# Fitting a helical minibinder to the basic surface of uS9

How do you grip a surface crowded with arginine and lysine? Their charged tips are flexible and well hydrated, and their stems are nonpolar, so every contact has to pay for displaced water and lost motion. That is the problem posed by small ribosomal subunit protein uS9, approached here with an acidic, 85-residue helical binder. All the structures and binding effects below come from computation, not experiment.

Target: MAISYQLKSPAFRGLGRRKSSVARVILLKGSGKFTINKREAKEYLKSDIYIKDALQPFDLTQTNNTFDIRVTVRGGGLAGQAGAIRLGIARALLEISADYRSVLKEAKMLTRNTKVKERKKPGLRKARKARQFSKR

Starting binder: DDEVEELKEDEEDEYEDIIEEAEEMAEEASEGNAEIIEELAELYQQAFEQFIFDIEQDPDNYDLYFKQFLKATNVFWSQLDEIAQ

A model of the two together, with the target as the first chain:
């Protein structure tokens, strides 16, 4: 009872959103299998460029092939989905170890605020007019 | 202080993404499920507000507060997944 260690989760989760794409990422201890919407990632994303983009957080944290990656993604095109997956992976890696935060942050893997695109509508317009969804 | 503000910005971005997803789910859900989603989101917001308050008052223990909030995020997400099924 003096020692309470609750890091016994076999799965680590991260949500990534980019434009109209939403990716729910689950990382599991494994060998690097990459599945998107129940298909192999290469079959789903079509392009090694998108796969490389999505997997950047593993390169930065030197955790390649340590986890199987299961993604449910919807909305947008494949480029947006790859970006959403990338953000979801980065956020899931933070559940594993806070030590990854500095390297992921320096590479801008944790924020949507990139200089390539202006910030999109933060939050929903309805929420801004009708009070915040969670204000009650 | 500068590092605390950057950490808060990152956590706010993730929180907003999760809340926006919950709002989209509530828009598509039945009336009963929408009410459940809204109630769960209110609890999650309270956890987020507590997290932000804690790191502002005691930034030296950021890792502890982050892990506590991360548990709330995982609980909320599991509850949303249950509703989506």
């Amino acid at each position: 009872m003096a020692i309470s260690y609750q890091l016994k989760s076999p799965a680590f989760r991260g949500l990534g959103r980019r434009k109209s794409s939403v990716a729910r990422v689950i990382l599991l201890k494994g060998s690097g299998k990459f599945t998107i919407n129940k298909r192999e990632a290469k079959e789903y994303l079509k392009s090694d460029i998108y796969i490389k983009d999505a997997l950047q957080p593993f390169d930065l944290t030197q955790t390649n092939n340590t986890f199987d990656i299961r993604v449910t993604v919807r909305g947008g095109g494949l480029a947006g989905q790859a970006g959403a997956i990338r953000l979801g992976i980065a956020r899931a890696l933070l559940e594993i170890s806070a030590d990854y935060r500095s390297v992921l942050k320096e590479a801008k893997m944790l924020t949507r605020n990139t200089k390539v695109k202006e910030r999109k509508k933060p939050g929903l317009r309805k929420a801004r007019k009708a009070r915040q969804f969670s204000k009650r | 202080d500068d590092e605390v503000e950057e950490l808060k910005e990152d956590e706010e971005d993730e929180y907003e993404d999760i809340i926006e997803e919950a709002e989209e789910m509530a828009e598509e859900a039945s009336e009963g499920n929408a009410e459940i989603i809204e109630e769960l989101a209110e609890l999650y917001q309270q956890a987020f507000e507590q997290f932000i308050f804690d790191i502002e008052q005691d930034p030296d223990n950021y890792d502890l507060y982050f892990k506590q909030f991360l548990k709330a995020t995982n609980v909320f997400w599991s509850q949303l997944d249950e509703i989506a099924q």

## Step 1: E3P

Binder E3, at the start of helix 1, has no lasting contact with the target. The E3P variant is predicted to bring no gain and no loss, so it is set aside. Proline finds no partner either. Binder E23, E38 and A41 come off target F133, which suggests those contacts are worth little.

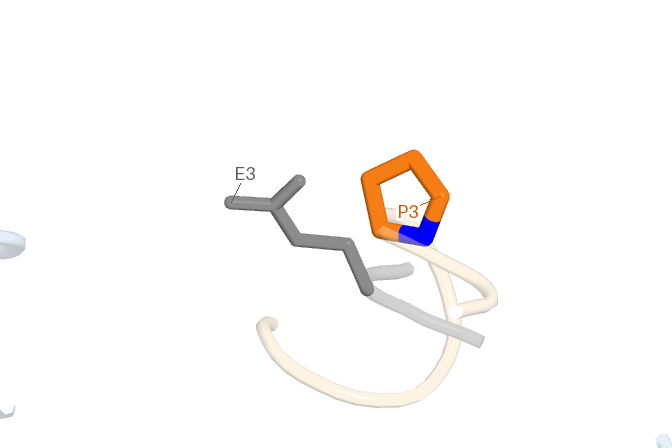
E3P, with the old side chain gray and the new one orange; target residues, otherwise blue, are too distant to draw. Only one of the repeated predictions is pictured each time, with dashes for its possible hydrogen bonds; the text follows the consensus of the predictions, so the two can differ.

## Step 2: D13E and E20D

On helix 1, binder D13 grazes target R91 and R112, while binder E20 forms a salt bridge with target R17. With both changes in place, the modelled target is engaged about as well as before, and neither is kept. Binder E13 stays peripheral and the shorter D20 only brushes target R17 and K126, so that bridge seems dispensable here.

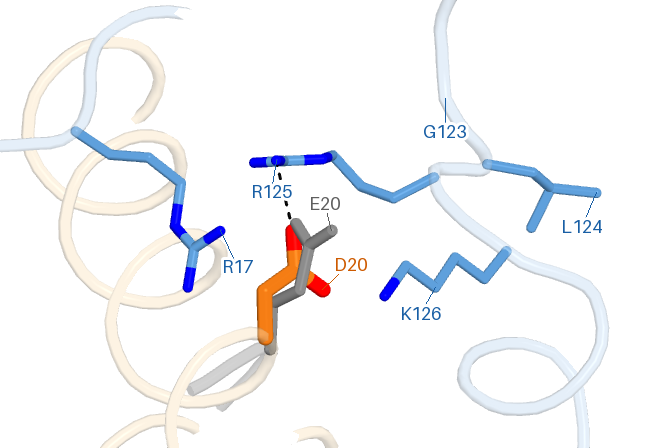
E20D beside target R17 and K126.

## Step 3: E21T and F66I

Binder E21 pairs with target R24 and R74; binder F66, on helix 3, skims target L94 and R101. The model suggests that these changes leave affinity about where it was, so neither stays. Threonine rests against target L15 and hydrogen-bonds to R17, perhaps offsetting the lost bridges. Isoleucine only skims target R101.

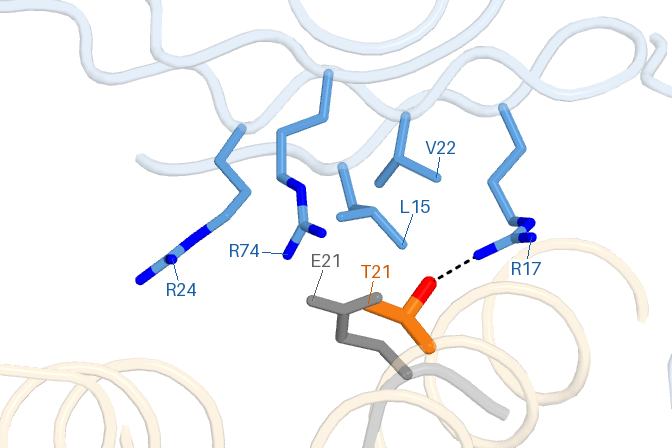
E21T among target L15, R17, V22, R24 and R74.

## Step 4: L7E and E42Y

Binder L7 lies against target R101, and binder E42, on helix 2, has no regular partner. With both changes in place, predicted binding is about the same, and they are left behind. Binder E7 only grazes target R101 and K105, and the tyrosine stays unengaged. An acid near basic residues does not automatically form a salt bridge.

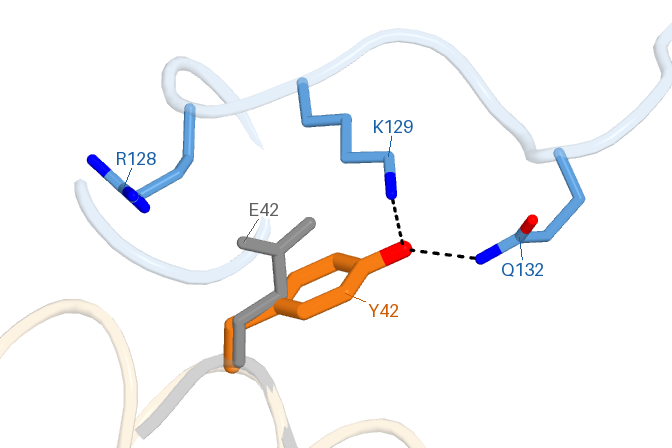
E42Y near target R128, K129 and Q132, with the old binder overlaid on the new pose.

## Step 5: E6D and E27L

On helix 1, binder E6 brushes target K105, while binder E27 makes no stable contact. Carrying both changes, the design is predicted to bind more weakly than the best so far, and is dropped. It has no reliable placement on the target, so contacts cannot explain the loss.

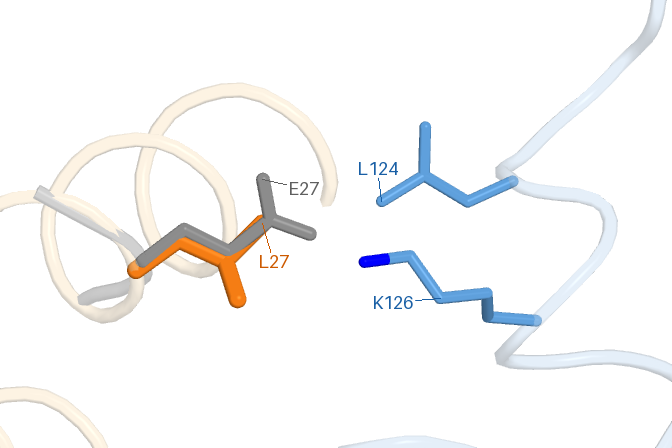
E27L near target L124 and K126, with the variant overlaid on the earlier pose.

## Step 6: E6D

Now binder E6, at the fringe of target K105, is shortened alone. The E6D variant comes out about even in the prediction and is not kept. Aspartate sits against target K105 without evident benefit. That points to E27L, alone or in combination, as the trouble in step 5.

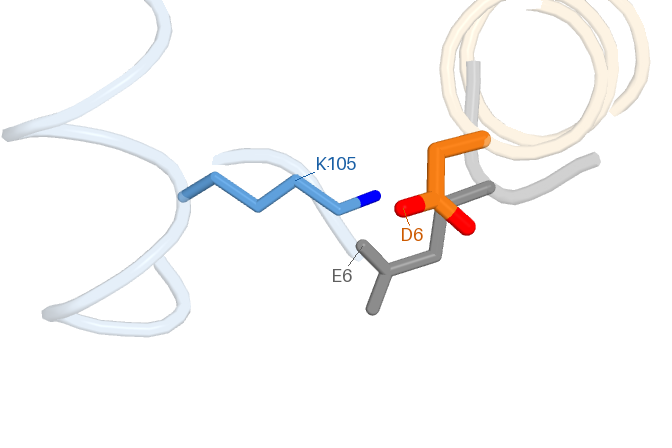
E6D beside target K105.

## Step 7: E14D and F66D

Binder E14 leans on target R91, and binder F66 lightly touches target L94 and R101. With both aspartates in place, the target is predicted to be engaged less well, so they are discarded. No dependable complex emerges. Putting charge beside a leucine or shortening position 14 could each be costly.

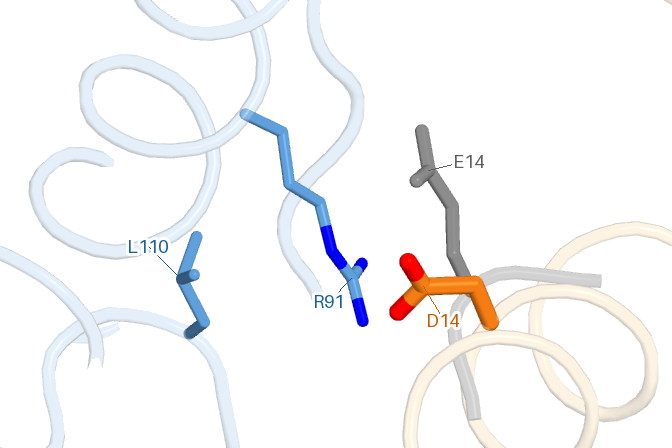
E14D near target R91 and L110, with the variant overlaid on the earlier pose.

## Step 8: E3K and E23F

Binder E3 is unengaged, while binder E23 rests on target F133. The model suggests that the pair leaves affinity lower than before, and it is dropped. The binding geometry is too uncertain to interpret, though a less negative binder may be less attracted to this basic surface.

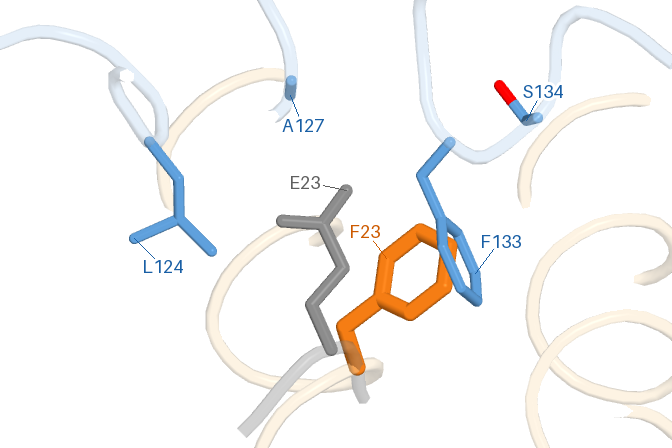
E23F near target L124, A127 and F133, with the variant overlaid on the earlier pose.

## Step 9: E6D and E38Y

Binder E6 grazes target K105, and binder E38, on helix 2, lies against target F133. With these changes in place, computed binding is about the same, so the starting design stands. Aspartate still grazes the lysine and tyrosine holds no contact, again suggesting that target F133 offers little.

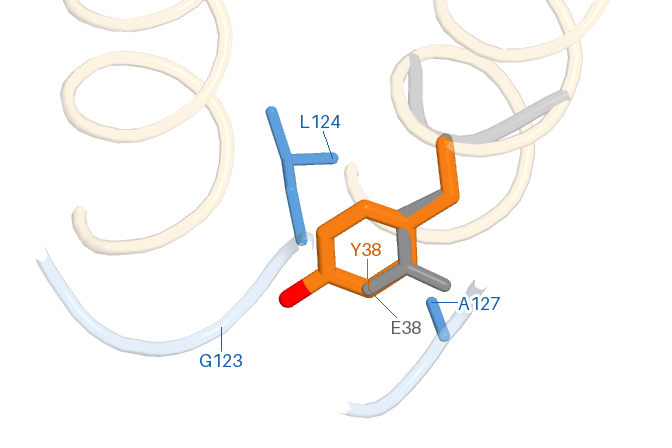
E38Y near target G123, L124 and A127, with the old binder overlaid on the new pose.

## Step 10: E14Y

Binder E14, on helix 1, lies against target R91 without forming a salt bridge. Carrying E14Y, the design is expected to be a far stronger binder, and it becomes the best so far.

Tyrosine keeps the contact with target R91, presses against L15 on a target strand and hydrogen-bonds to that residue's backbone. The likely advantage is a ring that covers nonpolar surface while its hydroxyl reaches a fixed polar partner. Meanwhile, binder F66 settles onto target R101, and binder I18 leaves target L15.

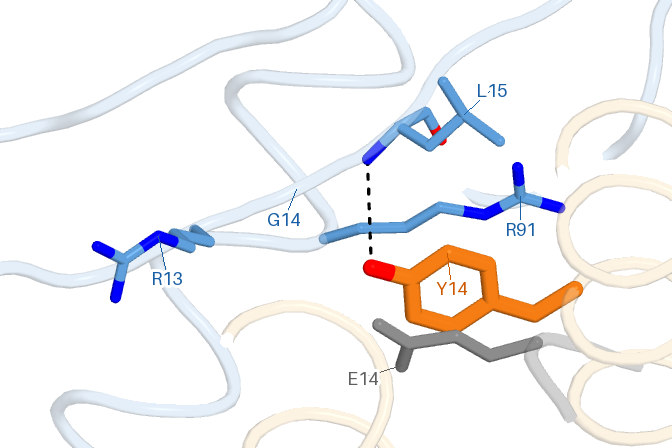
E14Y among target R13, G14, L15 and R91.

## Step 11: W77L and A84E

On helix 3, binder W77 covers target R13, L15 and R24, while binder A84 has no persistent contact. This variant is a keeper, predicted to bind far better, and both changes join Y14.

Leucine fits against target R13 and G14, and the new glutamate bridges to target R24. The contacts with target F133 disappear. A smaller side chain may seat the helix better against the strand while the acid picks up the arginine, but the credit cannot be divided.

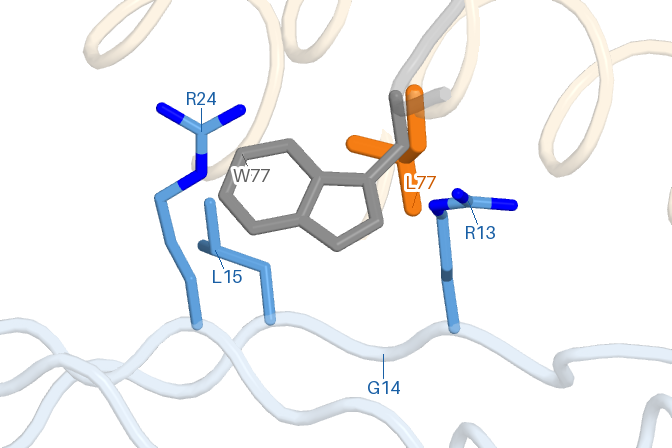
W77L against target R13, G14, L15 and R24.

## Step 12: E12L

Binder E12, on helix 1, only just reaches target K121. With E12L in place, the modelled target is engaged about as well as by the best design so far, which stays. Leucine finds no steady partner, so it probably buries little.

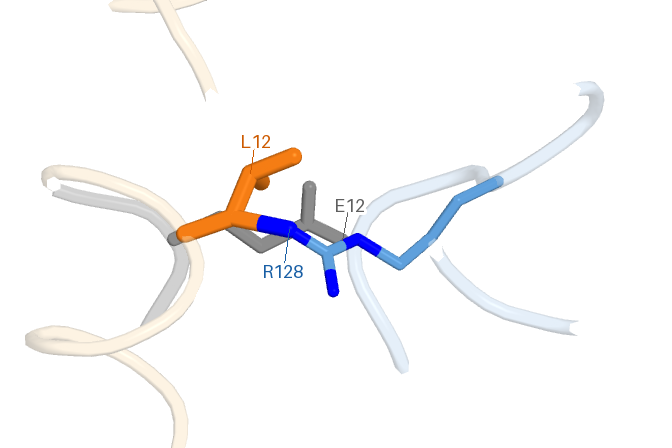
E12L near target R128, with the old binder overlaid on the new pose.

## Step 13: E38Y and L77W

Binder E38 now forms a salt bridge with target R128, and binder L77 sits on target R13 and G14. The model suggests that these changes leave affinity far lower, so both are rejected.

Tyrosine loses the bridge, and tryptophan holds only target R13. Binder E21, L70 and N74 also lose their respective links to target R24, L94 and E95. The bulkier ring may be displacing helix 3. E38Y seemed harmless in step 9, but it had no bridge to break then, so it may share the blame.

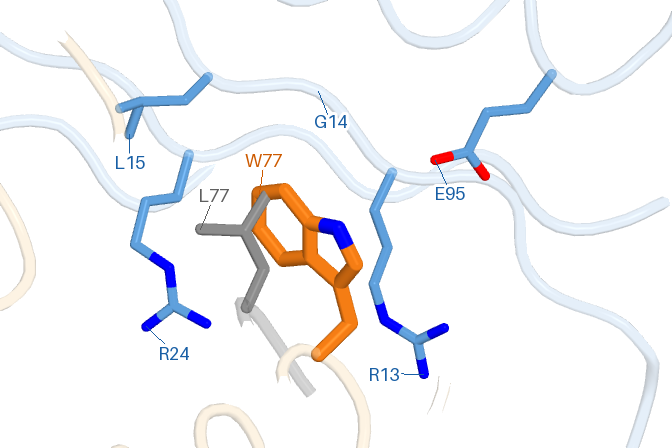
L77W among target R13, G14, L15, R24 and E95.

## Step 14: E9D

Binder E9, on helix 1, rests against target K117. With E9D in place, predicted binding is about the same, and the glutamate stays. The shorter acid hardly reaches the lysine, suggesting a minor contact, though binder I18 returning to target L15 could compensate.

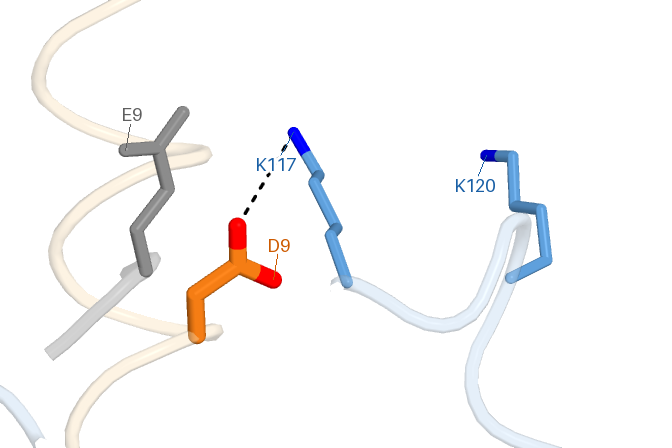
E9D beside target K117 and K120.

## Step 15: E21F and D81E

Binder E21 touches target L15 and bridges to R17, R24 and R74; binder D81 pairs with target R13 and R24. Carrying both changes, the design is predicted to be a stronger binder and becomes the best so far.

Phenylalanine lies across target L15, V22 and R24, a strand surface whose aliphatic groups plausibly suit a ring. Binder E81 packs and pairs with target R13, and binder E28 picks up target R74. Nonpolar packing thus seems to grow while the arginines retain acidic partners, although neither change is tested alone.

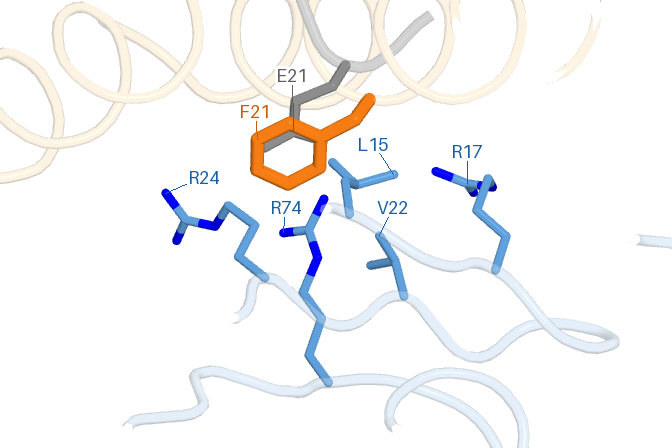
E21F among target L15, R17, V22, R24 and R74.

## Step 16: D13N and Y14F

Binder D13 forms a salt bridge with target R112. Binder Y14 contacts target L15 and R91 and hydrogen-bonds to the leucine's backbone. This variant is one to drop, with far worse predicted binding.

The binder docks differently, with asparagine grazing target R17 and phenylalanine on target R131. Both changes roughly preserve shape, so the missing charge, the missing hydroxyl or both probably held the earlier arrangement.

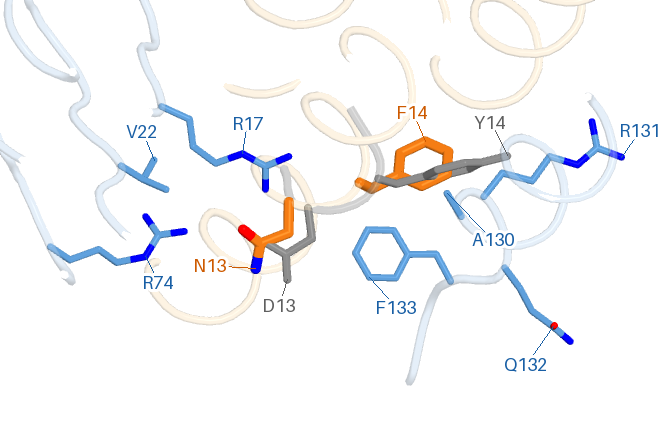
Y14F and D13N with target R17, R131 and neighbours, the old binder overlaid on the new pose.

## Step 17: F21P

Binder F21, within helix 1, covers target L15, V22 and R24. With F21P in place, the target is predicted to be engaged far less well, and phenylalanine stays. No trustworthy placement is found. Proline removes the aromatic surface and a backbone hydrogen-bond donor, so it likely damages both packing and helix.

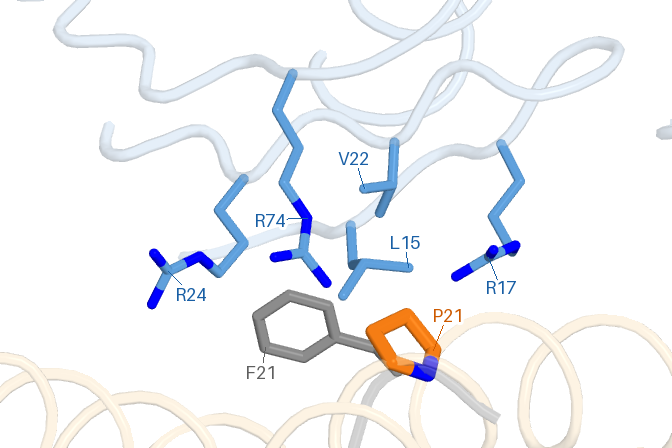
F21P near target L15, V22 and R24, with the variant overlaid on the earlier pose.

## Step 18: E39D

Binder E39, on helix 2, has no consistent target partner. The model suggests that E39D leaves affinity about where it was, and it is not adopted. Aspartate is equally unengaged and keeps the charge, which probably explains the indifference.

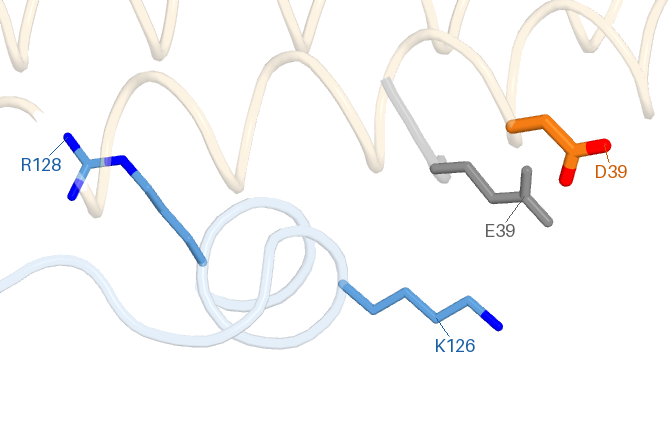
E39D near target K126 and R128.

## What this target wants

The best design overall comes from step 15 and carries E14Y, E21F, W77L, D81E and A84E. It is predicted to bind far better than the start, with a confidently modelled interface.

Final binder: DDEVEELKEDEEDYYEDIIEFAEEMAEEASEGNAEIIEELAELYQQAFEQFIFDIEQDPDNYDLYFKQFLKATNVFLSQLEEIEQ

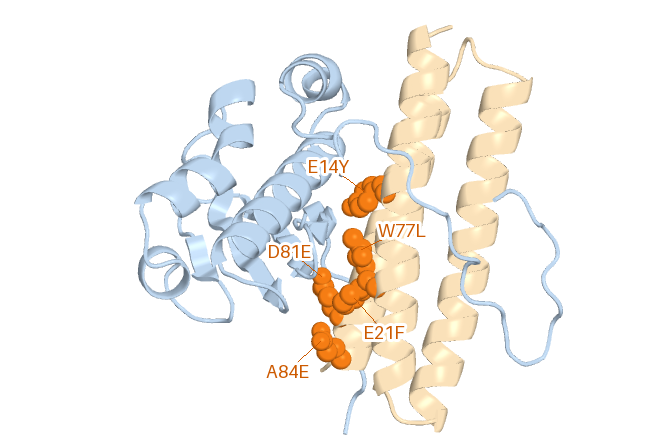
The final complex, with the target pale blue, the binder pale orange and the changed side chains as orange spheres.

The predictions favor an interface built on binder helices 1 and 3, with packing at the centre and acids around it. On helix 1, that means tyrosine at 14 to reach the backbone of target L15, and phenylalanine at 21 over target L15, V22 and R24. On helix 3, it means a compact leucine at 77 against target R13 and G14, with binder F66 and L70 on target L94 and binder N74 hydrogen-bonding to target A11, R13 and E95.

Around these, binder acids at 10, 13, 16, 17, 20, 24 and 28 meet target R101, K105, R112, R91, R17 and R74, while glutamates at 81 and 84 meet target R13 and R24.

The predictions disfavor proline at 21 and, judging from paired changes, tryptophan at 77, aspartates at 14 and 66, and losing the charge at 13 together with the hydroxyl at 14. Swapping peripheral acids for hydrophobic residues brings no predicted gain, so reserve rings and leucines for positions with target surface to cover.